Designing a minibinder against a Mycena ubiquitin-conjugating enzyme/RWD-like protein

How can one small protein cover an oily surface and also satisfy the charges around it? This site, on a ubiquitin-conjugating enzyme/RWD-like protein from Mycena, offers exposed nonpolar side chains on and beside a helix, with acidic and basic groups nearby. Burying the former is generally favorable, while burying a charge without a partner is costly.

The target sequence, possibly one domain of the protein: MREIKSVVTDPHPNIDVYVNDRDISFLKVILEAPKDADCPYNGGTFLLSVDLPAGYPRDPPEVRFVTFILHPNVSKQGKVCIAELGRLWSSDITLKEIFSLIYGTLLTPDLENPLEIQASLKYYDDDGTYALAVADAVKKHAAKTRAEWQEELDD

The starting binder, of 85 residues: GITSSTEQEGITYFRNDEGKIVDVEFPNVEEDDILSQNVYKEGKDVVIDMLTKKDGIRRFYYLKFDINKPNSEVDIEIIEKPVQQ

In silico complex, binder last:
């Protein structure tokens, strides 16, 4: 409870967190991509879902992109896979830290934990298609702005 | 984008119009079945290795191919072991 209240009231600068008062084990997260010119996701805003298992924090949260994203660490079904959500999970890791790590993967993928082979192969293909494919997917699927999401979720 | 596909040992290799592999799909493998997966370079080759556990069987997949070569052949190894009770 204290952690959830903290992450809702003081999240990462590019992240908004919403909790369902009737089920605090489920969070909605709005992630605004880094506005760095070198970030291929720049201009995208993504809805994520977070499910806290019954054994949380002993067991890791399950994080999913609800908004489609082409990314080596995100499966076609939206599941996020980084080391800190799997083999390196520790009960000392906070949701705020997890969200910061996910934000960081938009700049630098965790190539030791890829779940999306297509994106990973494009990342290793030096013909320059990775950034173009990512930007195209962002334009098609992640164009709703942070303000539009806030308006929709702040009910 | 994807214009064709080929299949070898139940694994589907999606290829672009040059015949280069741009995606791979493993048969009957869901996200929760995957214990580990890696994609990395070894010289000109990309290696995909994956360890799954499904229905009491562990499978190790090892795929190796030249990512830049049109119509590349895939070096493949699959090892299956029942999980001990």
């Amino acid at each position: 409870m204290r952690e959830i209240k903290s992450v809702v009231t003081d999240p990462h600068p590019n992240i908004d967190v919403y909790v369902n008062d009737r089920d605090i084990s489920f969070l909605k997260v709005i992630l605004e991509a880094p506005k760095d010119a070198d970030c291929p996701y720049n201009g995208g805003t993504f809805l994520l879902s977070v499910d806290l298992p019954a054994g949380y924090p002993r067991d890791p949260p399950e994080v999913r992109f609800v908004t489609f994203i082409l990314h080596p660490n995100v499966s076609k079904q939206g599941k996020v896979c980084i080391a800190e959500l799997g083999r390196l999970w520790s009960s000392d890791i906070t949701l705020k830290e997890i969200f910061s790590l996910i934000y960081g993967t938009l700049l630098t993928p965790d190539l030791e934990n890829p779940l999306e082979i297509q994106a990973s192969l494009k990342y290793y293909d030096d013909d320059g298609t990775y950034a173009l494919a990512v930007a195209d997917a962002v334009k098609k699927h992640a164009a709703k702005t942070r303000a539009e999401w806030q308006e929709e979720l702040d009910d | 984008g994807i214009t064709s596909s080929t299949e070898q040992e139940g694994i589907t290799y999606f290829r672009n119009d040059e015949g280069k592999i741009v995606d791979v799909e493993f048969p009957n493998v869901e996200e929760d079945d995957i214990l580990s997966q890696n994609v990395y370079k070894e010289g000109k080759d990309v290696v995909i290795d994956m360890l799954t556990k499904k229905d009491g069987i562990r499978r190790f997949y090892y795929l190796k191919f030249d990512i830049n070569k049109p119509n590349s052949e895939v070096d493949i190894e699959i090892i299956e072991k029942p999980v001990q009770q």

All structures and outcomes here are computed predictions, and none comes from an experiment.

The target's nonpolar patch comprises P114, L115, I117, L121 and Y124, and its nearby basic residues are R64, K76 and K79. Every edit is to the binder. Each variant is built on and compared with the best design so far, called the incumbent.

Q: Binder loop residue E31 forms a salt bridge with target R64, hydrogen-bonds to S75 and touches K79. Binder V39, on strand 4, lies against target P114, S120 and Y124, with a backbone hydrogen bond to Y124. What do E31D and V39D do?

A: The variant ranks far lower, and no reliable binding mode emerges. A carboxylate against a proline and an aromatic ring is the likelier culprit, since it would shed water without gaining a countercharge.

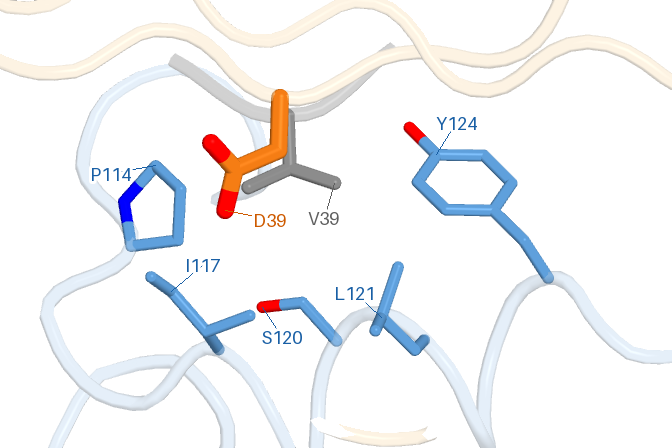
V39D overlaid on the earlier pose near target P114, S120 and Y124, with the old side chain gray, the new one orange and target residues blue. The close-ups each come from a single predicted structure, whose polar contacts are dashed; the text goes by what most predictions agree on, which may be fewer bonds.

Q: Binder D32 pairs with target K79 but sits near the like charge of E62, and binder loop residue I67 touches target L121. What if E31D is combined with D32M and I67M?

A: Predicted affinity is about unchanged, so the incumbent stays. D31 and M32 hold no lasting contact, while M67 reaches target L121, Y124 and D125. Gains and losses may cancel, or these loop contacts may count for little.

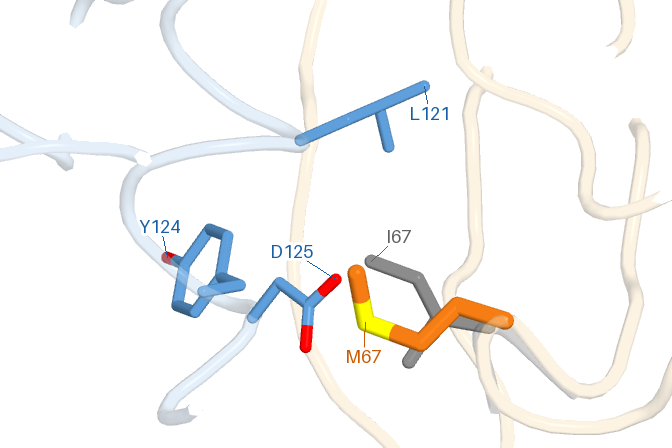
I67M beside target L121, Y124 and D125.

Q: Binder V24, on strand 3, rests against target I117, and V39 covers the neighboring surface. How do V24P and V39L fare?

A: They are predicted to destabilize the complex greatly, leaving its arrangement uncertain. Proline removes a backbone hydrogen-bond donor, and leucine lacks the beta branching that suits strands. Either could disturb the binding face.

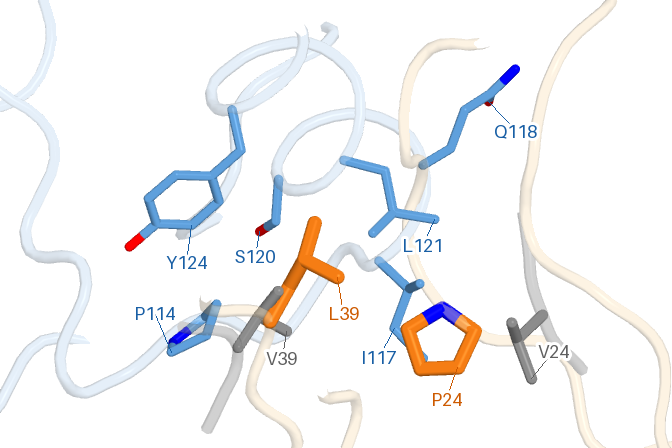
V24P and V39L overlaid on the earlier pose near target P114, I117 and Y124.

Q: Binder D23, on strand 3, pairs with target K76 and hydrogen-bonds to the Q118 backbone, though it lies near E116. Binder K41, on strand 4, leans on target Y124. What follows from D23F and K41E?

A: This variant is inferior by the score, with no dependable pose. Phenylalanine can make neither of the aspartate's polar bonds, which may be the cause, but the charge reversal at 41 could also contribute.

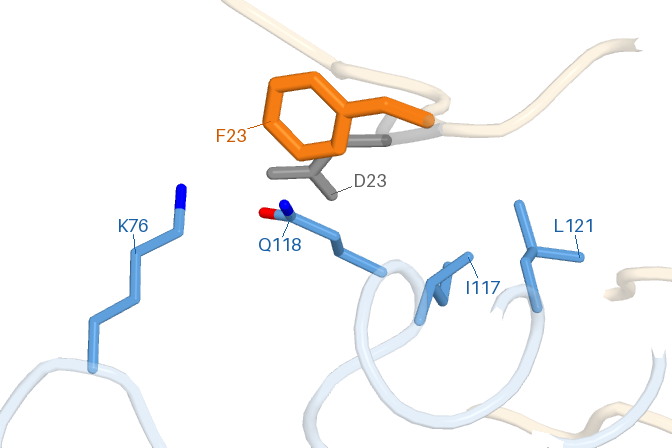
D23F near target K76, I117 and Q118.

Q: Consider V24K with D32E, at the binder's contacts with target I117 and K79. Which way does the prediction move?

A: Predicted affinity falls, and the binder's placement is uncertain. D32E keeps its charge, whereas V24K brings one to a nonpolar contact, making it the more plausible cause.

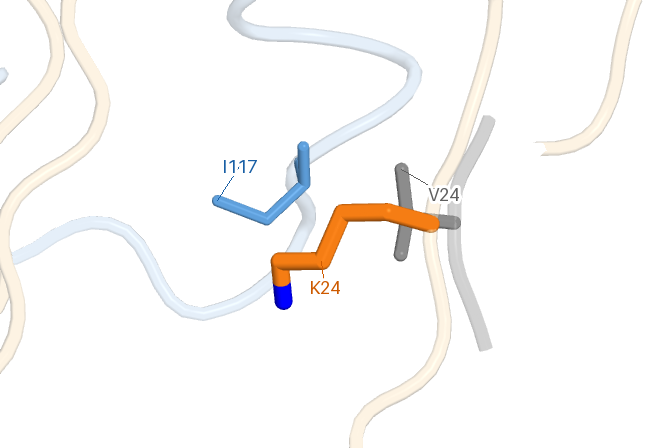
V24K next to target I117.

Q: Binder V46, on strand 5, only grazes target L121. What happens when V46M joins E31D, at the contact with target R64 and S75, and V39I, against target P114, S120 and Y124?

A: The variant ranks higher, and all three edits enter the incumbent. I39 adds target I117 to its contacts and keeps the backbone bond to Y124. M46 lies against target L121 and Y124, while D31 retains S75 and K79. Fuller coverage of the nonpolar patch probably explains the gain, though no edit is tested alone.

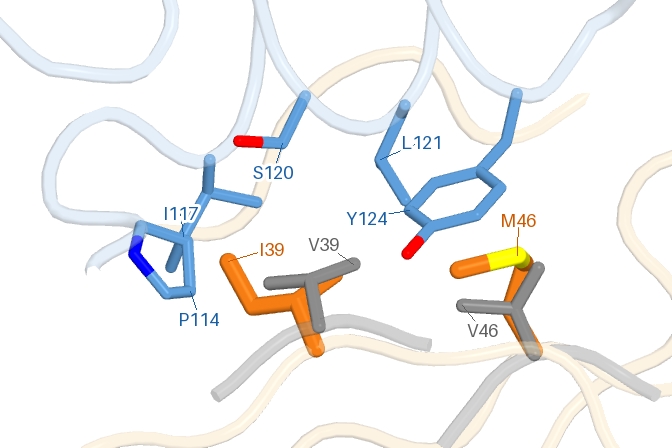
V39I and V46M with target P114, I117, S120, L121 and Y124.

Q: Binder loop residue F26 touches target I117, as I39 now does, and K41 meets target Y124. What about F26L, I39T and K41R?

A: Together they are expected to reduce affinity sharply, and no clear pose remains. Threonine keeps the branching but puts a hydroxyl on the oily patch, and leucine offers less surface than phenylalanine. The effect of arginine cannot be separated from these.

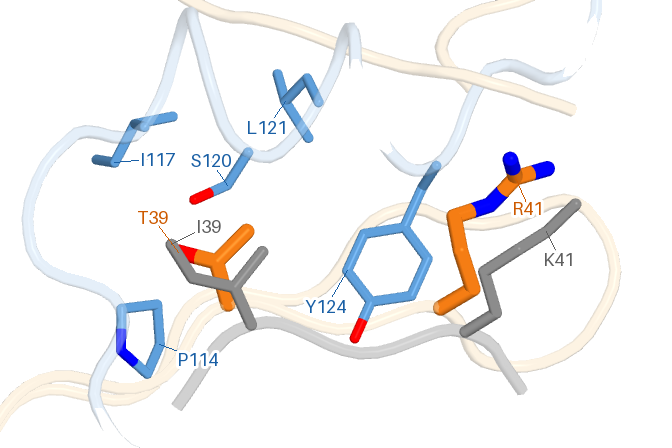
I39T and K41R overlaid on the earlier pose near target P114, I117 and Y124.

Q: Binder V22, on strand 3, brushes target Q118 and L121. Binder Q37, on strand 4, currently hydrogen-bonds to the backbone of target L115. What do V22L and Q37M bring?

A: Predicted affinity rises greatly, and both edits are carried forward. M37 settles against target P114, L115 and I117, while L22 still makes only marginal contact. Elsewhere, binder K20 gains a salt bridge with target D125. Trading an exposed hydrogen bond for nonpolar burial is a plausible explanation, but L22 and the new ion pair may share the credit.

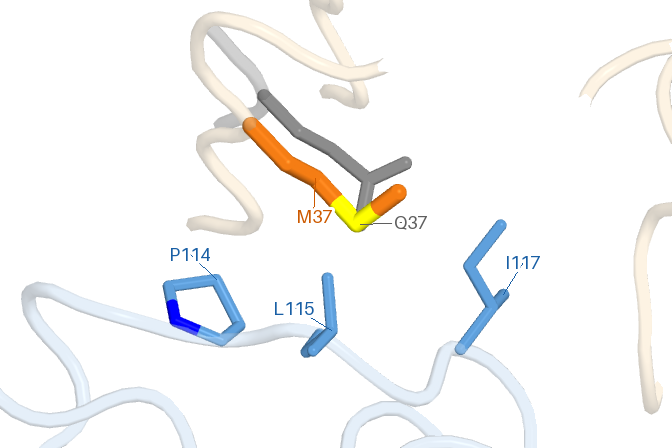
Q37M among target P114, L115 and I117.

Q: Return to binder F26 on target I117, I39 on the surface from P114 to Y124, and K41 on Y124. How does the combination F26N, I39V and K41S compare?

A: It is far inferior by the score, without a trustworthy binding mode. Valine served at 39 in the starting design, so the loss of the pose more likely involves the small polar replacements at 26 and 41.

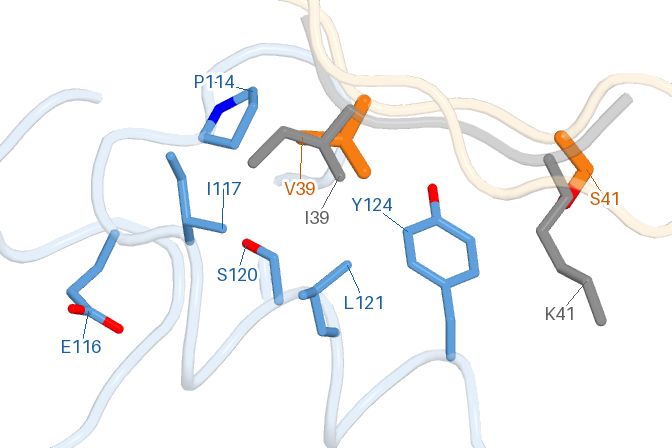
I39V and K41S overlaid on the earlier pose near target P114, I117 and Y124.

Q: Binder Y13, on strand 2, has no lasting contact with the target, and I67 touches target L121. Do Y13L and I67M matter?

A: The variant ranks about level, and neither edit is kept. L13 stays clear of the target, and M67 again reaches L121, Y124 and D125. In both variants containing M67, a wider reach comes without a net gain.

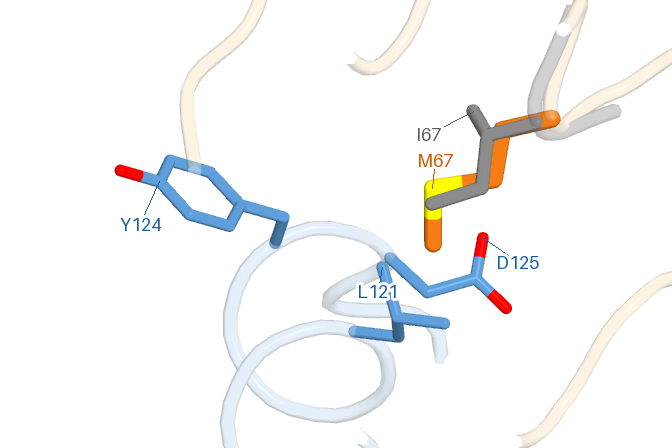
I67M alongside target L121, Y124 and D125.

Q: Binder loop residue K20 pairs with target D125, L22 skims Q118 and L121, and V24 meets I117. What is the effect of K20R, L22M and V24F?

A: A large drop in affinity is predicted, and the pose becomes unreliable. The first two edits preserve chemical character, so suspicion falls on an aromatic ring crowding the valine's place, though this is unproven.

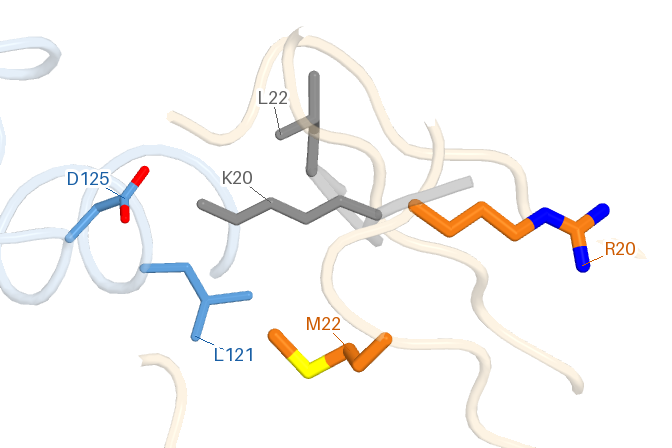
K20R and L22M near target L121 and D125.

Q: What if Y13L, away from the interface, accompanies V24I, at the contact with target I117?

A: The variant ranks lower, although I24 still touches I117. Y13L appeared earlier in a neutral variant, which points toward V24I. The contacts do not explain the decline, but a tight fit around valine would agree with every substitution tried there.

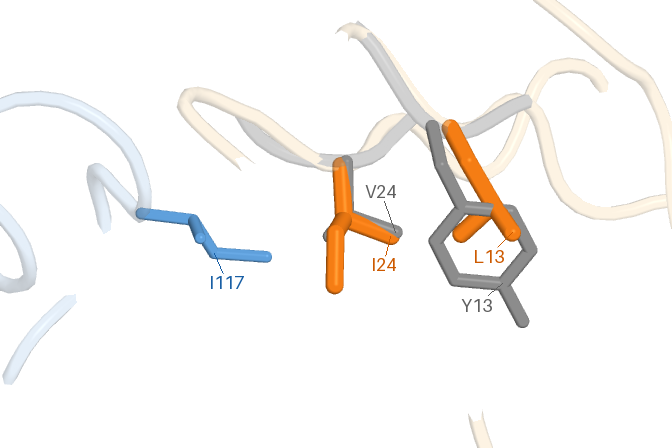
V24I and Y13L, shown with target I117.

Q: Binder I39 touches target P114, I117, S120 and Y124, M46 covers L121 and Y124, and F65, on strand 6, meets L121. Where do I39V, M46K and F65L lead?

A: They are predicted to destabilize the complex substantially. V39 loses target I117. K46 gives up Y124 but still touches L121, bonds to its backbone and pairs with D125. L65 keeps target L121, while binder I67 loses it. The new polar bonds apparently cannot compensate for thinner nonpolar packing.

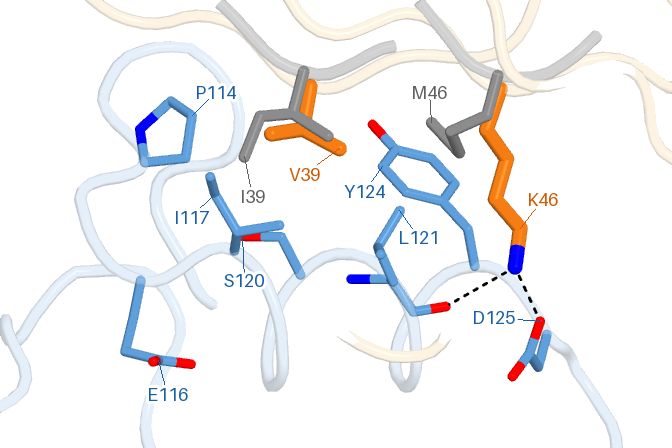
I39V and M46K with target I117, L121, Y124 and D125.

Q: In the incumbent, binder D31 pairs with target R64 and contacts S75 and K79, while binder loop residue I34 just reaches target L115. What comes of D31R and I34L?

A: Predicted affinity falls steeply, with no convincing pose. Arginine would face two positive target residues, so repulsion is a reasonable inference, although I34L may also play a part.

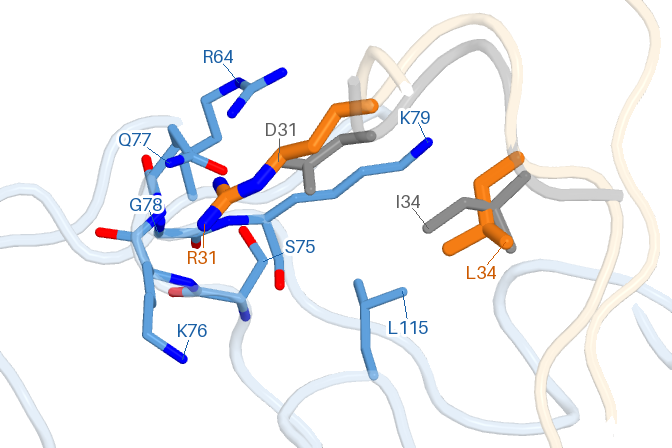
D31R and I34L overlaid on the earlier pose near target R64, S75, K79 and L115.

Q: Binder L22 only lightly meets target Q118 and L121, as I34 does L115. How do L22K and I34V compare with the incumbent?

A: The variant ranks much lower and lacks a well-defined pose. Such faint contacts do not account for this. The two residues may instead support the binder's own shape, or lysine may be unwelcome near target L121.

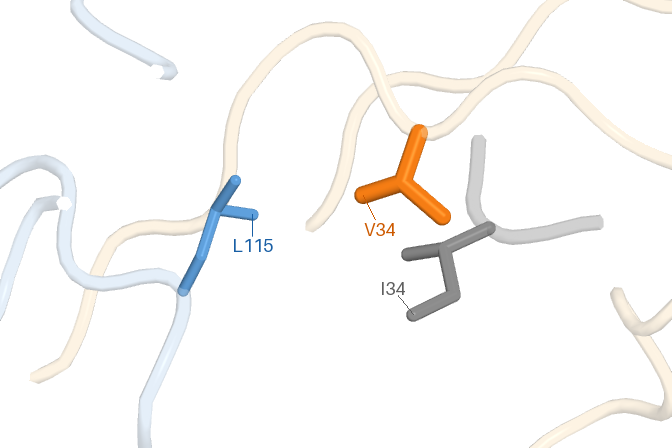
I34V beside target L115.

Q: Binder K20 pairs with target D125, D23 with K76, and M46 lies on L121 and Y124. What do K20N, D23E and M46L do?

A: They are expected to reduce affinity greatly, and the binding mode is uncertain. Asparagine cannot form the salt bridge, glutamate may overshoot the aspartate's partners, and leucine has a shorter reach than methionine. Any of these could be responsible.

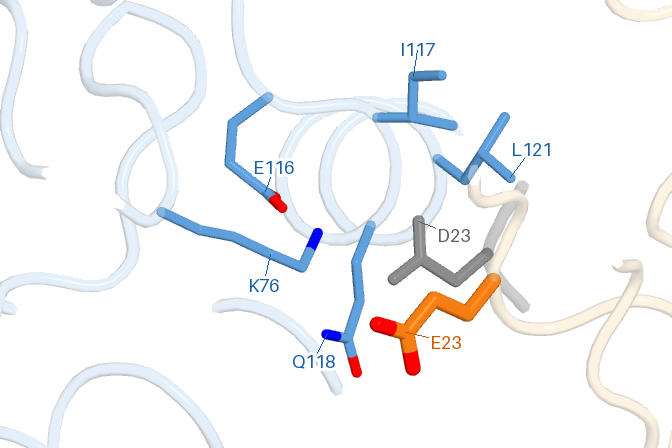
D23E overlaid on the earlier pose near target K76, E116 and Q118.

The best design overall carries V22L, E31D, Q37M, V39I and V46M. It ranks far higher than the start, and its interface is predicted with confidence.

Its sequence: GITSSTEQEGITYFRNDEGKILDVEFPNVEDDDILSMNIYKEGKDMVIDMLTKKDGIRRFYYLKFDINKPNSEVDIEIIEKPVQQ

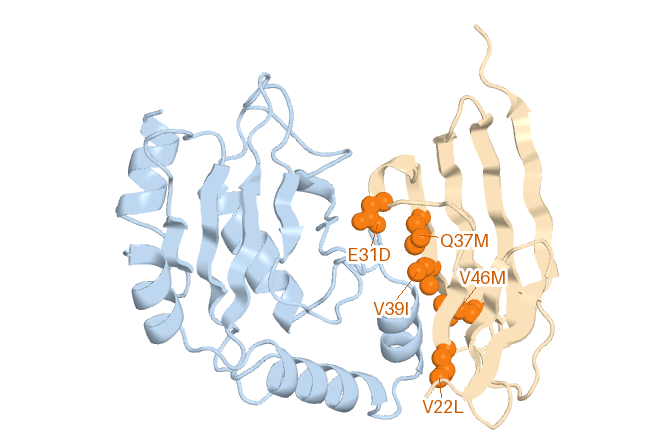
The final complex, with the target pale blue, the binder pale orange and side chains that differ from the start as orange spheres.

What does this target want from a binder? The predictions favor close nonpolar coverage of target P114, L115, I117, L121 and Y124. On the binder, that means flexible methionines at 37 and 46 and a beta-branched isoleucine at 39, whose backbone bonds to target Y124. Binder V24, F26 and I48 surround target I117, F65 and I67 cover L121, and K41 lies along Y124. Leucine at 22 belongs to the favored combination despite its slight contact.

Around the rim, the predictions favor complementary charges: binder K20 for target D125, D23 for K76, and acids at 31 and 32 for R64 and K79, although that last pair appears more dispensable. They disfavor variants that put charged or polar groups on the oily patch, replace V24, shrink the aromatic residues at 26 and 65, or bring a positive charge to 31. Since the edits came in groups, these preferences are firmer for combinations than for any single residue.